Mutations in a minibinder against an Actinomycetes metal-binding protein

The target is a metal-binding protein from Actinomycetes, possibly a single domain of it.

Target sequence: MASLKRTPLTIGVKDLMHSPGEMREHTLDVLAPEKYGEAVAVVPEGTPMTIEVRLEGLHEGILVTCEVATDAHAECVRCLDEFSLPVRVDFQELFTYSSSEADSYTVVDDSVMLESIIRDAVVLDLPFQPVCKPDCYGLDPTTGEKLTSESAKTRGQDIDPRWLELGKLLESDGQQAP

Starting binder sequence: SRLERARAAIEAAVAEMPKDESNAIKREELERLYQYLLAGFSPKAVVKKALQMLGGENEPLRELYDEMMNQ

The two are predicted to dock like this:
């Protein structure tokens, strides 16, 4: 029988299988083994990932708790700028000793294989429509330039004289604001 | 199974999505989540994402997710 191929995301748990209630923690610094995602937000292959893993032995399996930190390359759907998107995901999943259900995770060769569950967690956390900031106004349809809150409000109009008068009032009043 | 229930729940959510332009993006995103299920992604993770996309406003998905969290 061929042995399973070990990866940096395969963790041996034989010690926990003999000692229910025992717990172990790891910090893994790995590179993304493949591109995560297919749309306007992706984690490229080779992107650094920090993975904090907690493994707890239970009677029926190993309870895996993970926190994954990495960064995605994203394209803003409003202004089309490329930006870096921090990705922070966590999950908890039971890796059972027996494979009673085809759609559950299992312990294989005294190990937990975290590649697919980490991929799933990261990919599903990526926004389908990334925005570079919550109040991005997008692009000026005429110039193609990125709008600000001020240029979005004043597009197609001159400065309102009342705004100029308000500015003079604020200056002359010498307002002290907390 | 959890997979078959997740497929059915997401498929139903897609079918119930209004077909107007304002829902086209959400419908496309739900269809992508269905494809992730077919590709072998975790049903619990996909159902969680689907429920988040719908603002928690899908009772079949909420009930299914609650069952998955209780194992």

All structures here are computed, and every verdict on binding is a prediction drawn from a modeled interface rather than a measurement.

1. Binder Pro43, in helix 3, only grazes target Asp103. What is the effect of mutating proline 43 to isoleucine? Result: The mutation is predicted to be neutral and is not kept. Ile43 rests against target Asp103, and binder Ser42 settles against target Asp120, but the added contact brings no evident advantage.

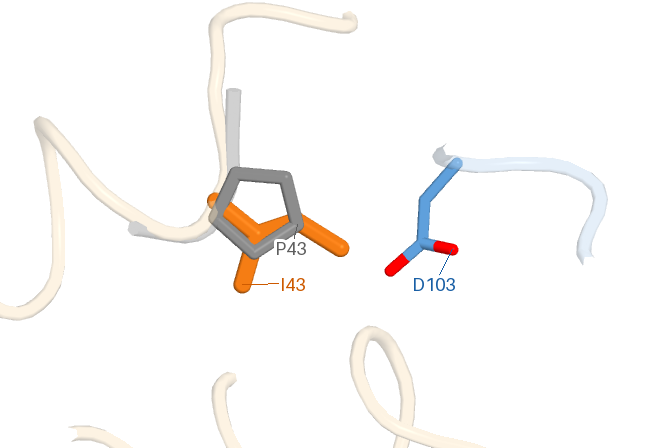
Proline 43 to isoleucine near target Asp103, with the old side chain in gray, the new one in orange and target residues in blue. Only one of the repeated predictions is pictured each time, with dashes for its possible hydrogen bonds; some don't hold up in repeat predictions, and the text doesn't count them.

2. In helix 2, binder Glu29 lies against target Phe128. How does mutating glutamate 29 to leucine affect the design? Result: The candidate ranks worse than the starting design. It cannot be placed reliably on the target, so its contacts are unknown. Although leucine seems a natural partner for an aromatic ring, this position may prefer a polar group.

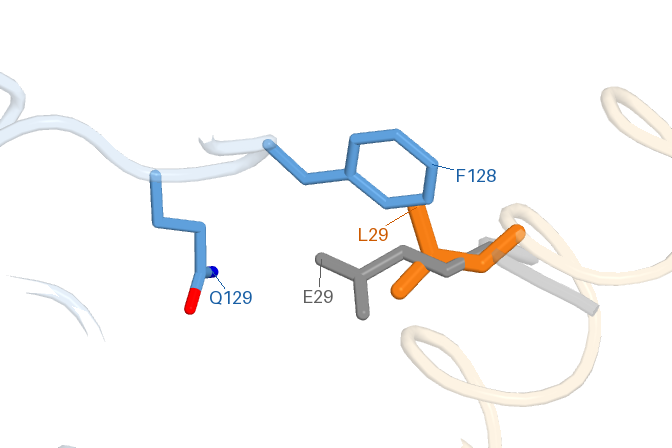
Glutamate 29 to leucine, with target Phe128 and Gln129.

3. Phe41, in the binder loop between helices 2 and 3, contacts target Asp120, Val123 and Leu124. What follows from mutating phenylalanine 41 to lysine? Result: The predicted effect is strongly negative, and no dependable bound arrangement emerges. A charged group probably suits the hydrophobic valine and leucine poorly, even with an aspartate nearby.

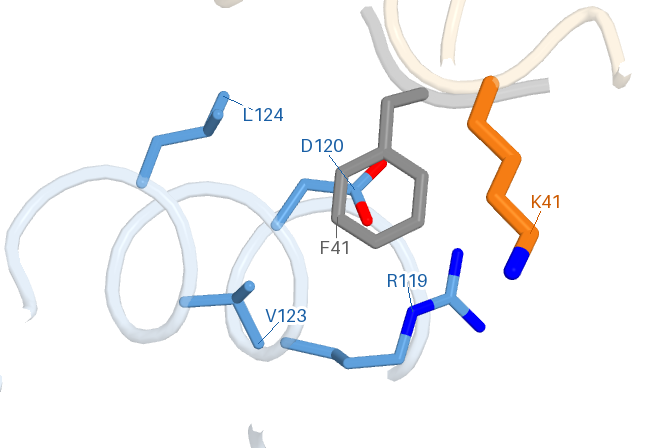
Phenylalanine 41 to lysine, with target Arg119, Asp120, Val123 and Leu124.

4. From helix 3, binder Lys49 donates a hydrogen bond to the backbone of target Leu124. How does lysine 49 to valine fare? Result: It ranks far worse, and the binder's placement becomes uncertain. Valine cannot supply that bond, and its branching close to the backbone may also disfavor the helix.

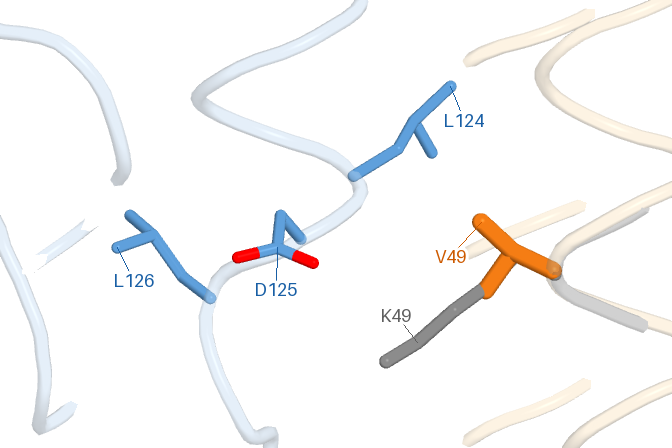
Lysine 49 to valine, overlaid on the earlier design's pose, with target Leu124, Asp125 and Leu126.

5. Binder loop residue Ser42 forms a backbone hydrogen bond with target Asp120. What happens on mutating serine 42 to leucine? Result: The mutation is predicted to be strongly deleterious, leaving no trustworthy model of the complex. A small polar residue just before a helix often caps it, so leucine may disturb the geometry that supports the bond.

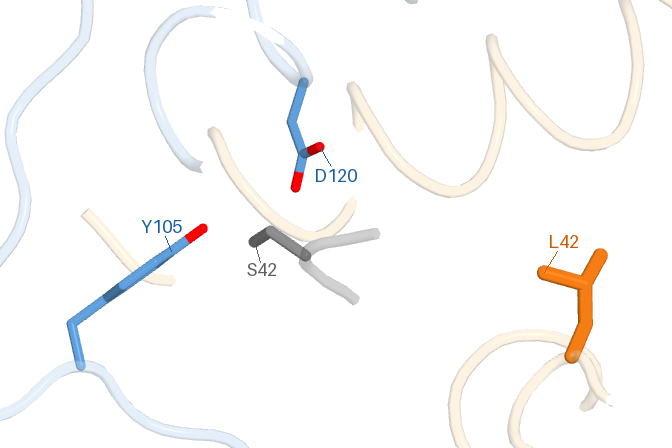
Serine 42 to leucine, overlaid on the earlier design's pose, with target Tyr105 and Asp120.

6. Binder Ile25, in helix 2, leans on target Gln129. Where does isoleucine 25 to leucine rank? Result: It ranks about level with the starting design, which remains the best design so far. Leu25 keeps the contact, suggesting that either of these similarly sized hydrophobic side chains will serve.

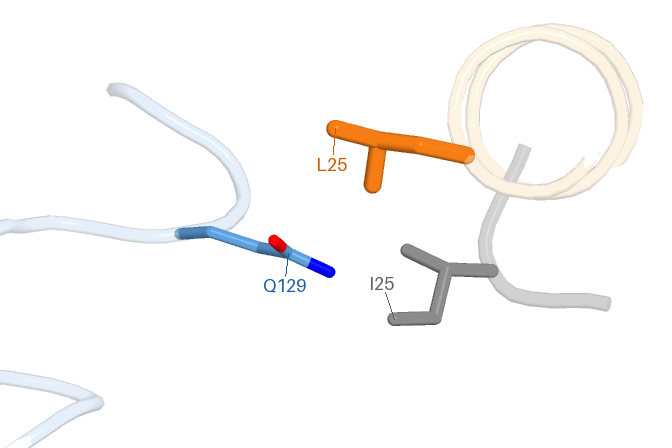
Isoleucine 25 to leucine, with target Gln129.

7. The binder's loop presents Phe41 to Asp120, Val123 and Leu124 on a target helix. What is the effect of mutating phenylalanine 41 to leucine? Result: The candidate ranks better and becomes the best design so far. Leu41 meets the same residues while the binder shifts on the target. A smaller side chain that is still hydrophobic may allow a more comfortable fit, though the contacts alone do not explain the gain.

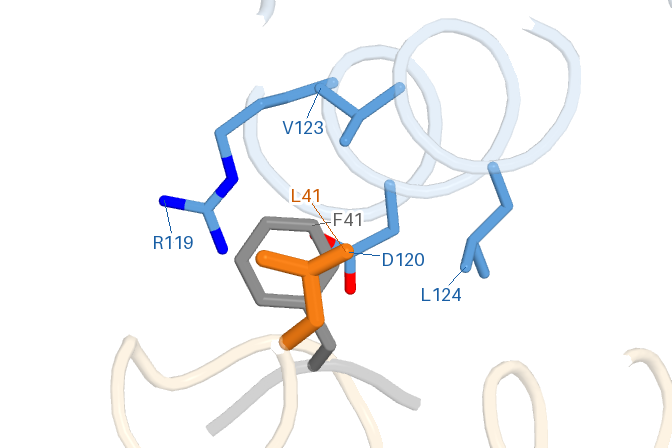
Phenylalanine 41 to leucine, with target Arg119, Asp120, Val123 and Leu124.

8. Binder Lys49 lies along target Leu124 and hydrogen-bonds to its backbone, while Gln71, at the binder's C-terminus, just brushes target Glu101. How does lysine 49 to alanine fare together with glutamine 71 to asparagine? Result: The predicted effect is negative, and neither is kept. Ala49 still touches target Leu124 but lacks the hydrogen bond, Asn71 stays marginal, and binder Tyr36 and Met53 lose contact with target Phe128. Losing the lysine is the likelier cause, but the pairing leaves that unproven.

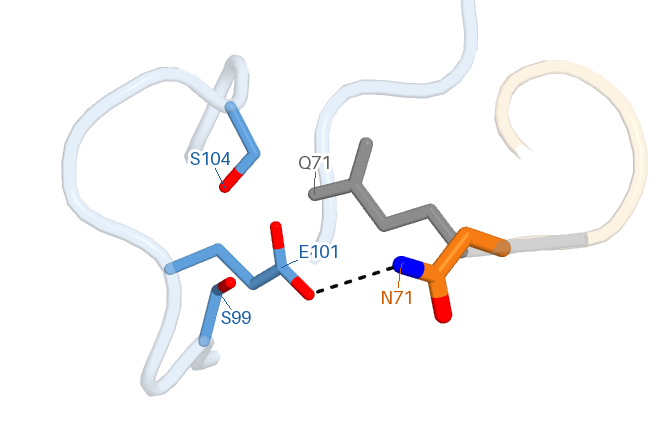
Glutamine 71 to asparagine, with target Ser99, Glu101 and Ser104.

9. In binder helix 2, Ile25 meets target Gln129, and Tyr36 spans target Val123, Leu124 and Phe128. What follows from combining isoleucine 25 to tryptophan with tyrosine 36 to isoleucine? Result: The pair ranks far worse than the best design so far and yields no reliable placement. Tryptophan may crowd its surroundings, or isoleucine may be too short to cover the hydrophobic patch; the two effects cannot be separated.

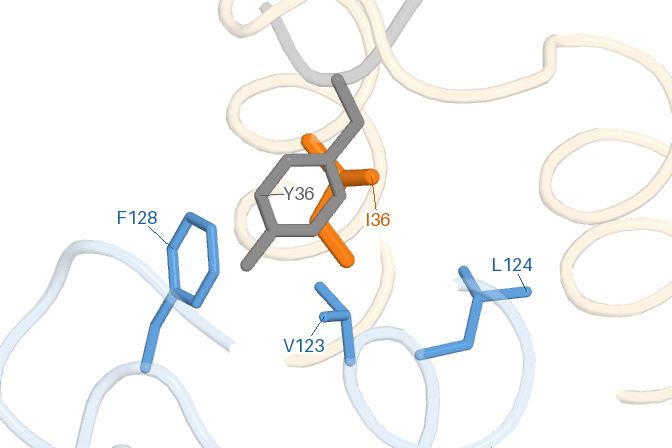
Tyrosine 36 to isoleucine, with target Val123, Leu124 and Phe128.

10. Binder Arg32, in helix 2, flanks target Phe128, and binder Leu41 sits against target Asp120, Val123 and Leu124. What happens with arginine 32 to glutamine plus leucine 41 to alanine? Result: The combination is predicted to be strongly deleterious, and the bound geometry is unresolved. Both mutations shorten side chains and plausibly remove nonpolar contact, so either or both could be responsible.

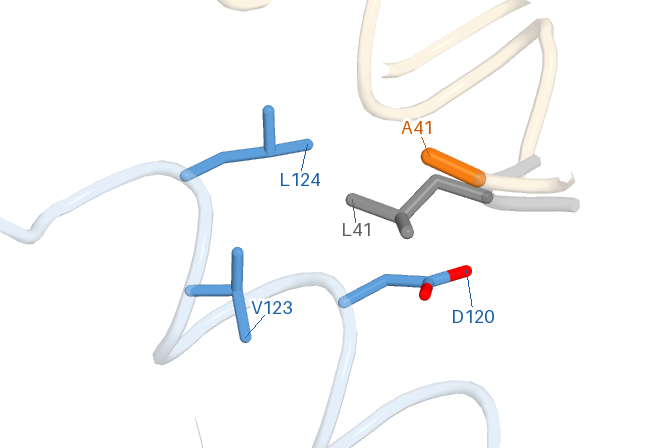
Leucine 41 to alanine, with target Asp120, Val123 and Leu124.

11. In the best design so far, Leu3 of helix 1 makes only glancing contact with target Asp103. How does leucine 3 to serine compare? Result: The predicted effect is neutral, and leucine stays. Ser3 has no consistent partner on the target, which suggests that this side chain contributes little.

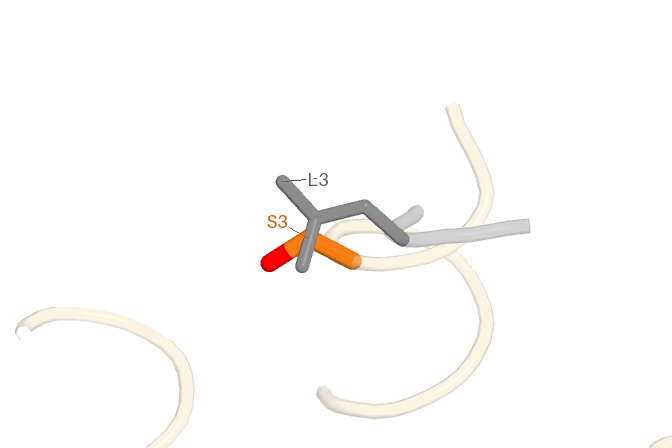
Leucine 3 to serine, with no target residue close enough to be drawn.

12. Binder Leu33, in helix 2, presses against target Phe128. What does mutating leucine 33 to lysine do? Result: The candidate ranks far worse, with no convincing docked structure. The likely problem is a charge placed where a hydrophobic side chain helps shield the aromatic ring from water.

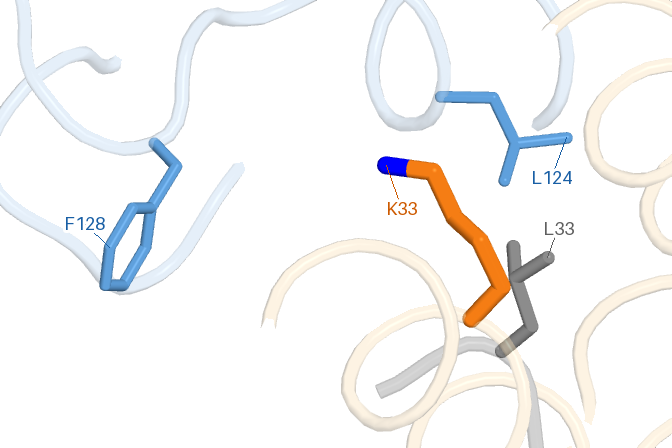
Leucine 33 to lysine, with target Leu124 and Phe128.

13. Binder Met53 reaches target Phe128 from helix 3. How does methionine 53 to tryptophan fare? Result: The mutation is predicted to be deleterious and is dropped. Trp53 makes no lasting target contact, and binder Tyr36 also parts from target Phe128. The bulky, rigid indole probably cannot fit where flexible methionine does.

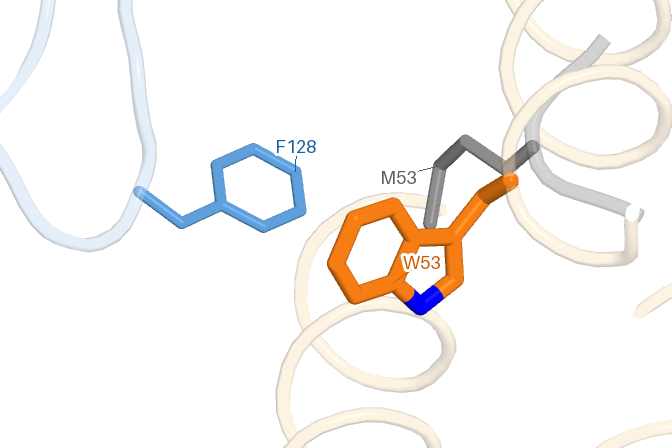
Methionine 53 to tryptophan, with target Phe128.

14. Binder Glu29 borders target Phe128 from helix 2. What is the effect of mutating glutamate 29 to asparagine? Result: The predicted effect is positive, and Asn29 joins Leu41 in the best design so far. It keeps the contact with target Phe128 and adds a hydrogen bond to target Gln129. Binder Arg2 gains a salt bridge to target Asp103, while binder Ile25 leaves target Gln129. The short, neutral amide seems well placed for hydrogen bonding, consistent with the poorer showing of leucine here.

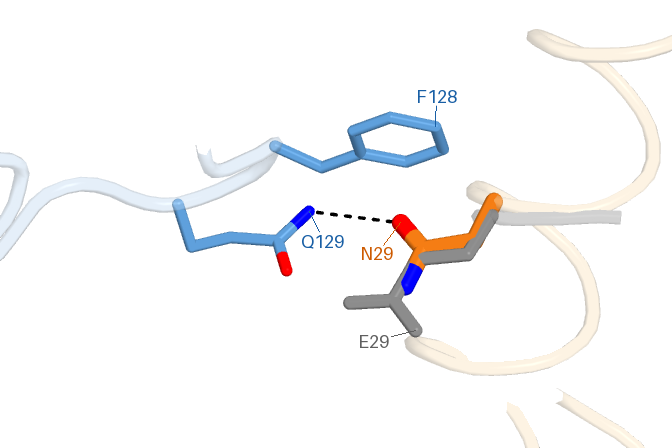
Glutamate 29 to asparagine, with target Phe128 and Gln129.

15. Binder Leu41 contacts target Asp120, Val123 and Leu124, while binder Ala45, in helix 3, scarcely reaches target Leu124. Where does leucine 41 to phenylalanine with alanine 45 to leucine rank? Result: The candidate ranks better, and both mutations are kept. Phe41 retains the leucine's partners and adds target Arg119, while Leu45 nestles against target Ile117, Asp120 and Ala121. The binder shifts, bringing its Glu21 against target Pro161 and giving its Arg2 and Leu3 backbone hydrogen bonds to target Asp103. Arg2 gives up its salt bridge and its contact with target Glu101. Leu45 may fill space that alanine leaves empty, a plausible source of the gain since Phe41 ranks below Leu41 in candidate 7, but Leu45 is never tested alone.

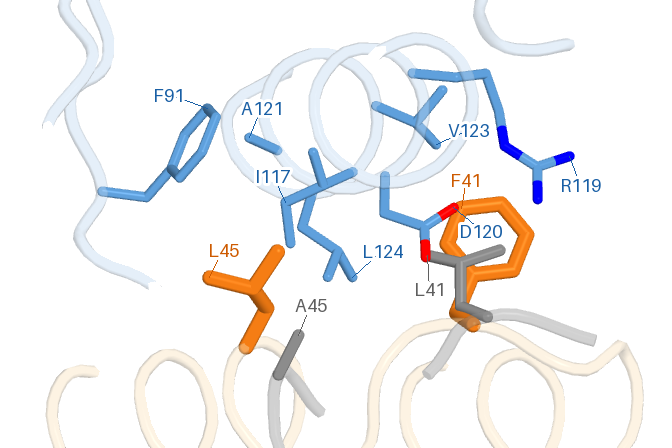
Leucine 41 to phenylalanine and alanine 45 to leucine, with target Phe91, Ile117, Arg119, Asp120, Ala121, Val123 and Leu124.

Candidate 15 is the best overall. It ranks far better than the starting design, and its interface is predicted with confidence. With position 41 back to phenylalanine, its net mutations are glutamate 29 to asparagine and alanine 45 to leucine.

Final binder sequence: SRLERARAAIEAAVAEMPKDESNAIKRENLERLYQYLLAGFSPKLVVKKALQMLGGENEPLRELYDEMMNQ

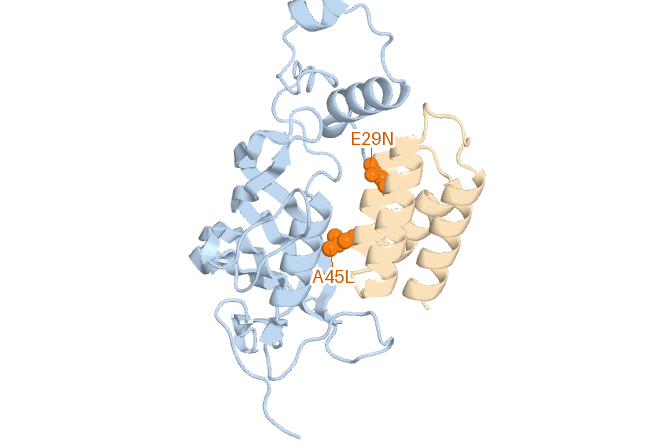
The whole final complex, with the target in pale blue, the binder in pale orange and the side chains that differ from the start as orange spheres.

The predictions favor a binder that covers the target's hydrophobic Val123, Leu124 and Phe128. Binder Leu33, flexible Met53, aromatic Tyr36 and long Arg32 surround target Phe128, although the last two are mutated only alongside other residues. Against the target helix bearing Asp120, the better-ranked designs place leucine or phenylalanine at binder position 41, and the best adds leucine at 45.

Around this patch, the predictions favor specific polar partners: binder Asn29 for target Gln129, binder Lys49 for the backbone of target Leu124, and small binder Ser42 beside target Asp120. The final model also pairs binder Lys44 with target Glu93 and sets binder residues 24 to 26 against the target helix around Glu165, though the value of these contacts is untested.

The predictions disfavor lysine at binder position 33 or 41, leucine at 29 or 42, tryptophan at 53 and short nonpolar side chains at 49.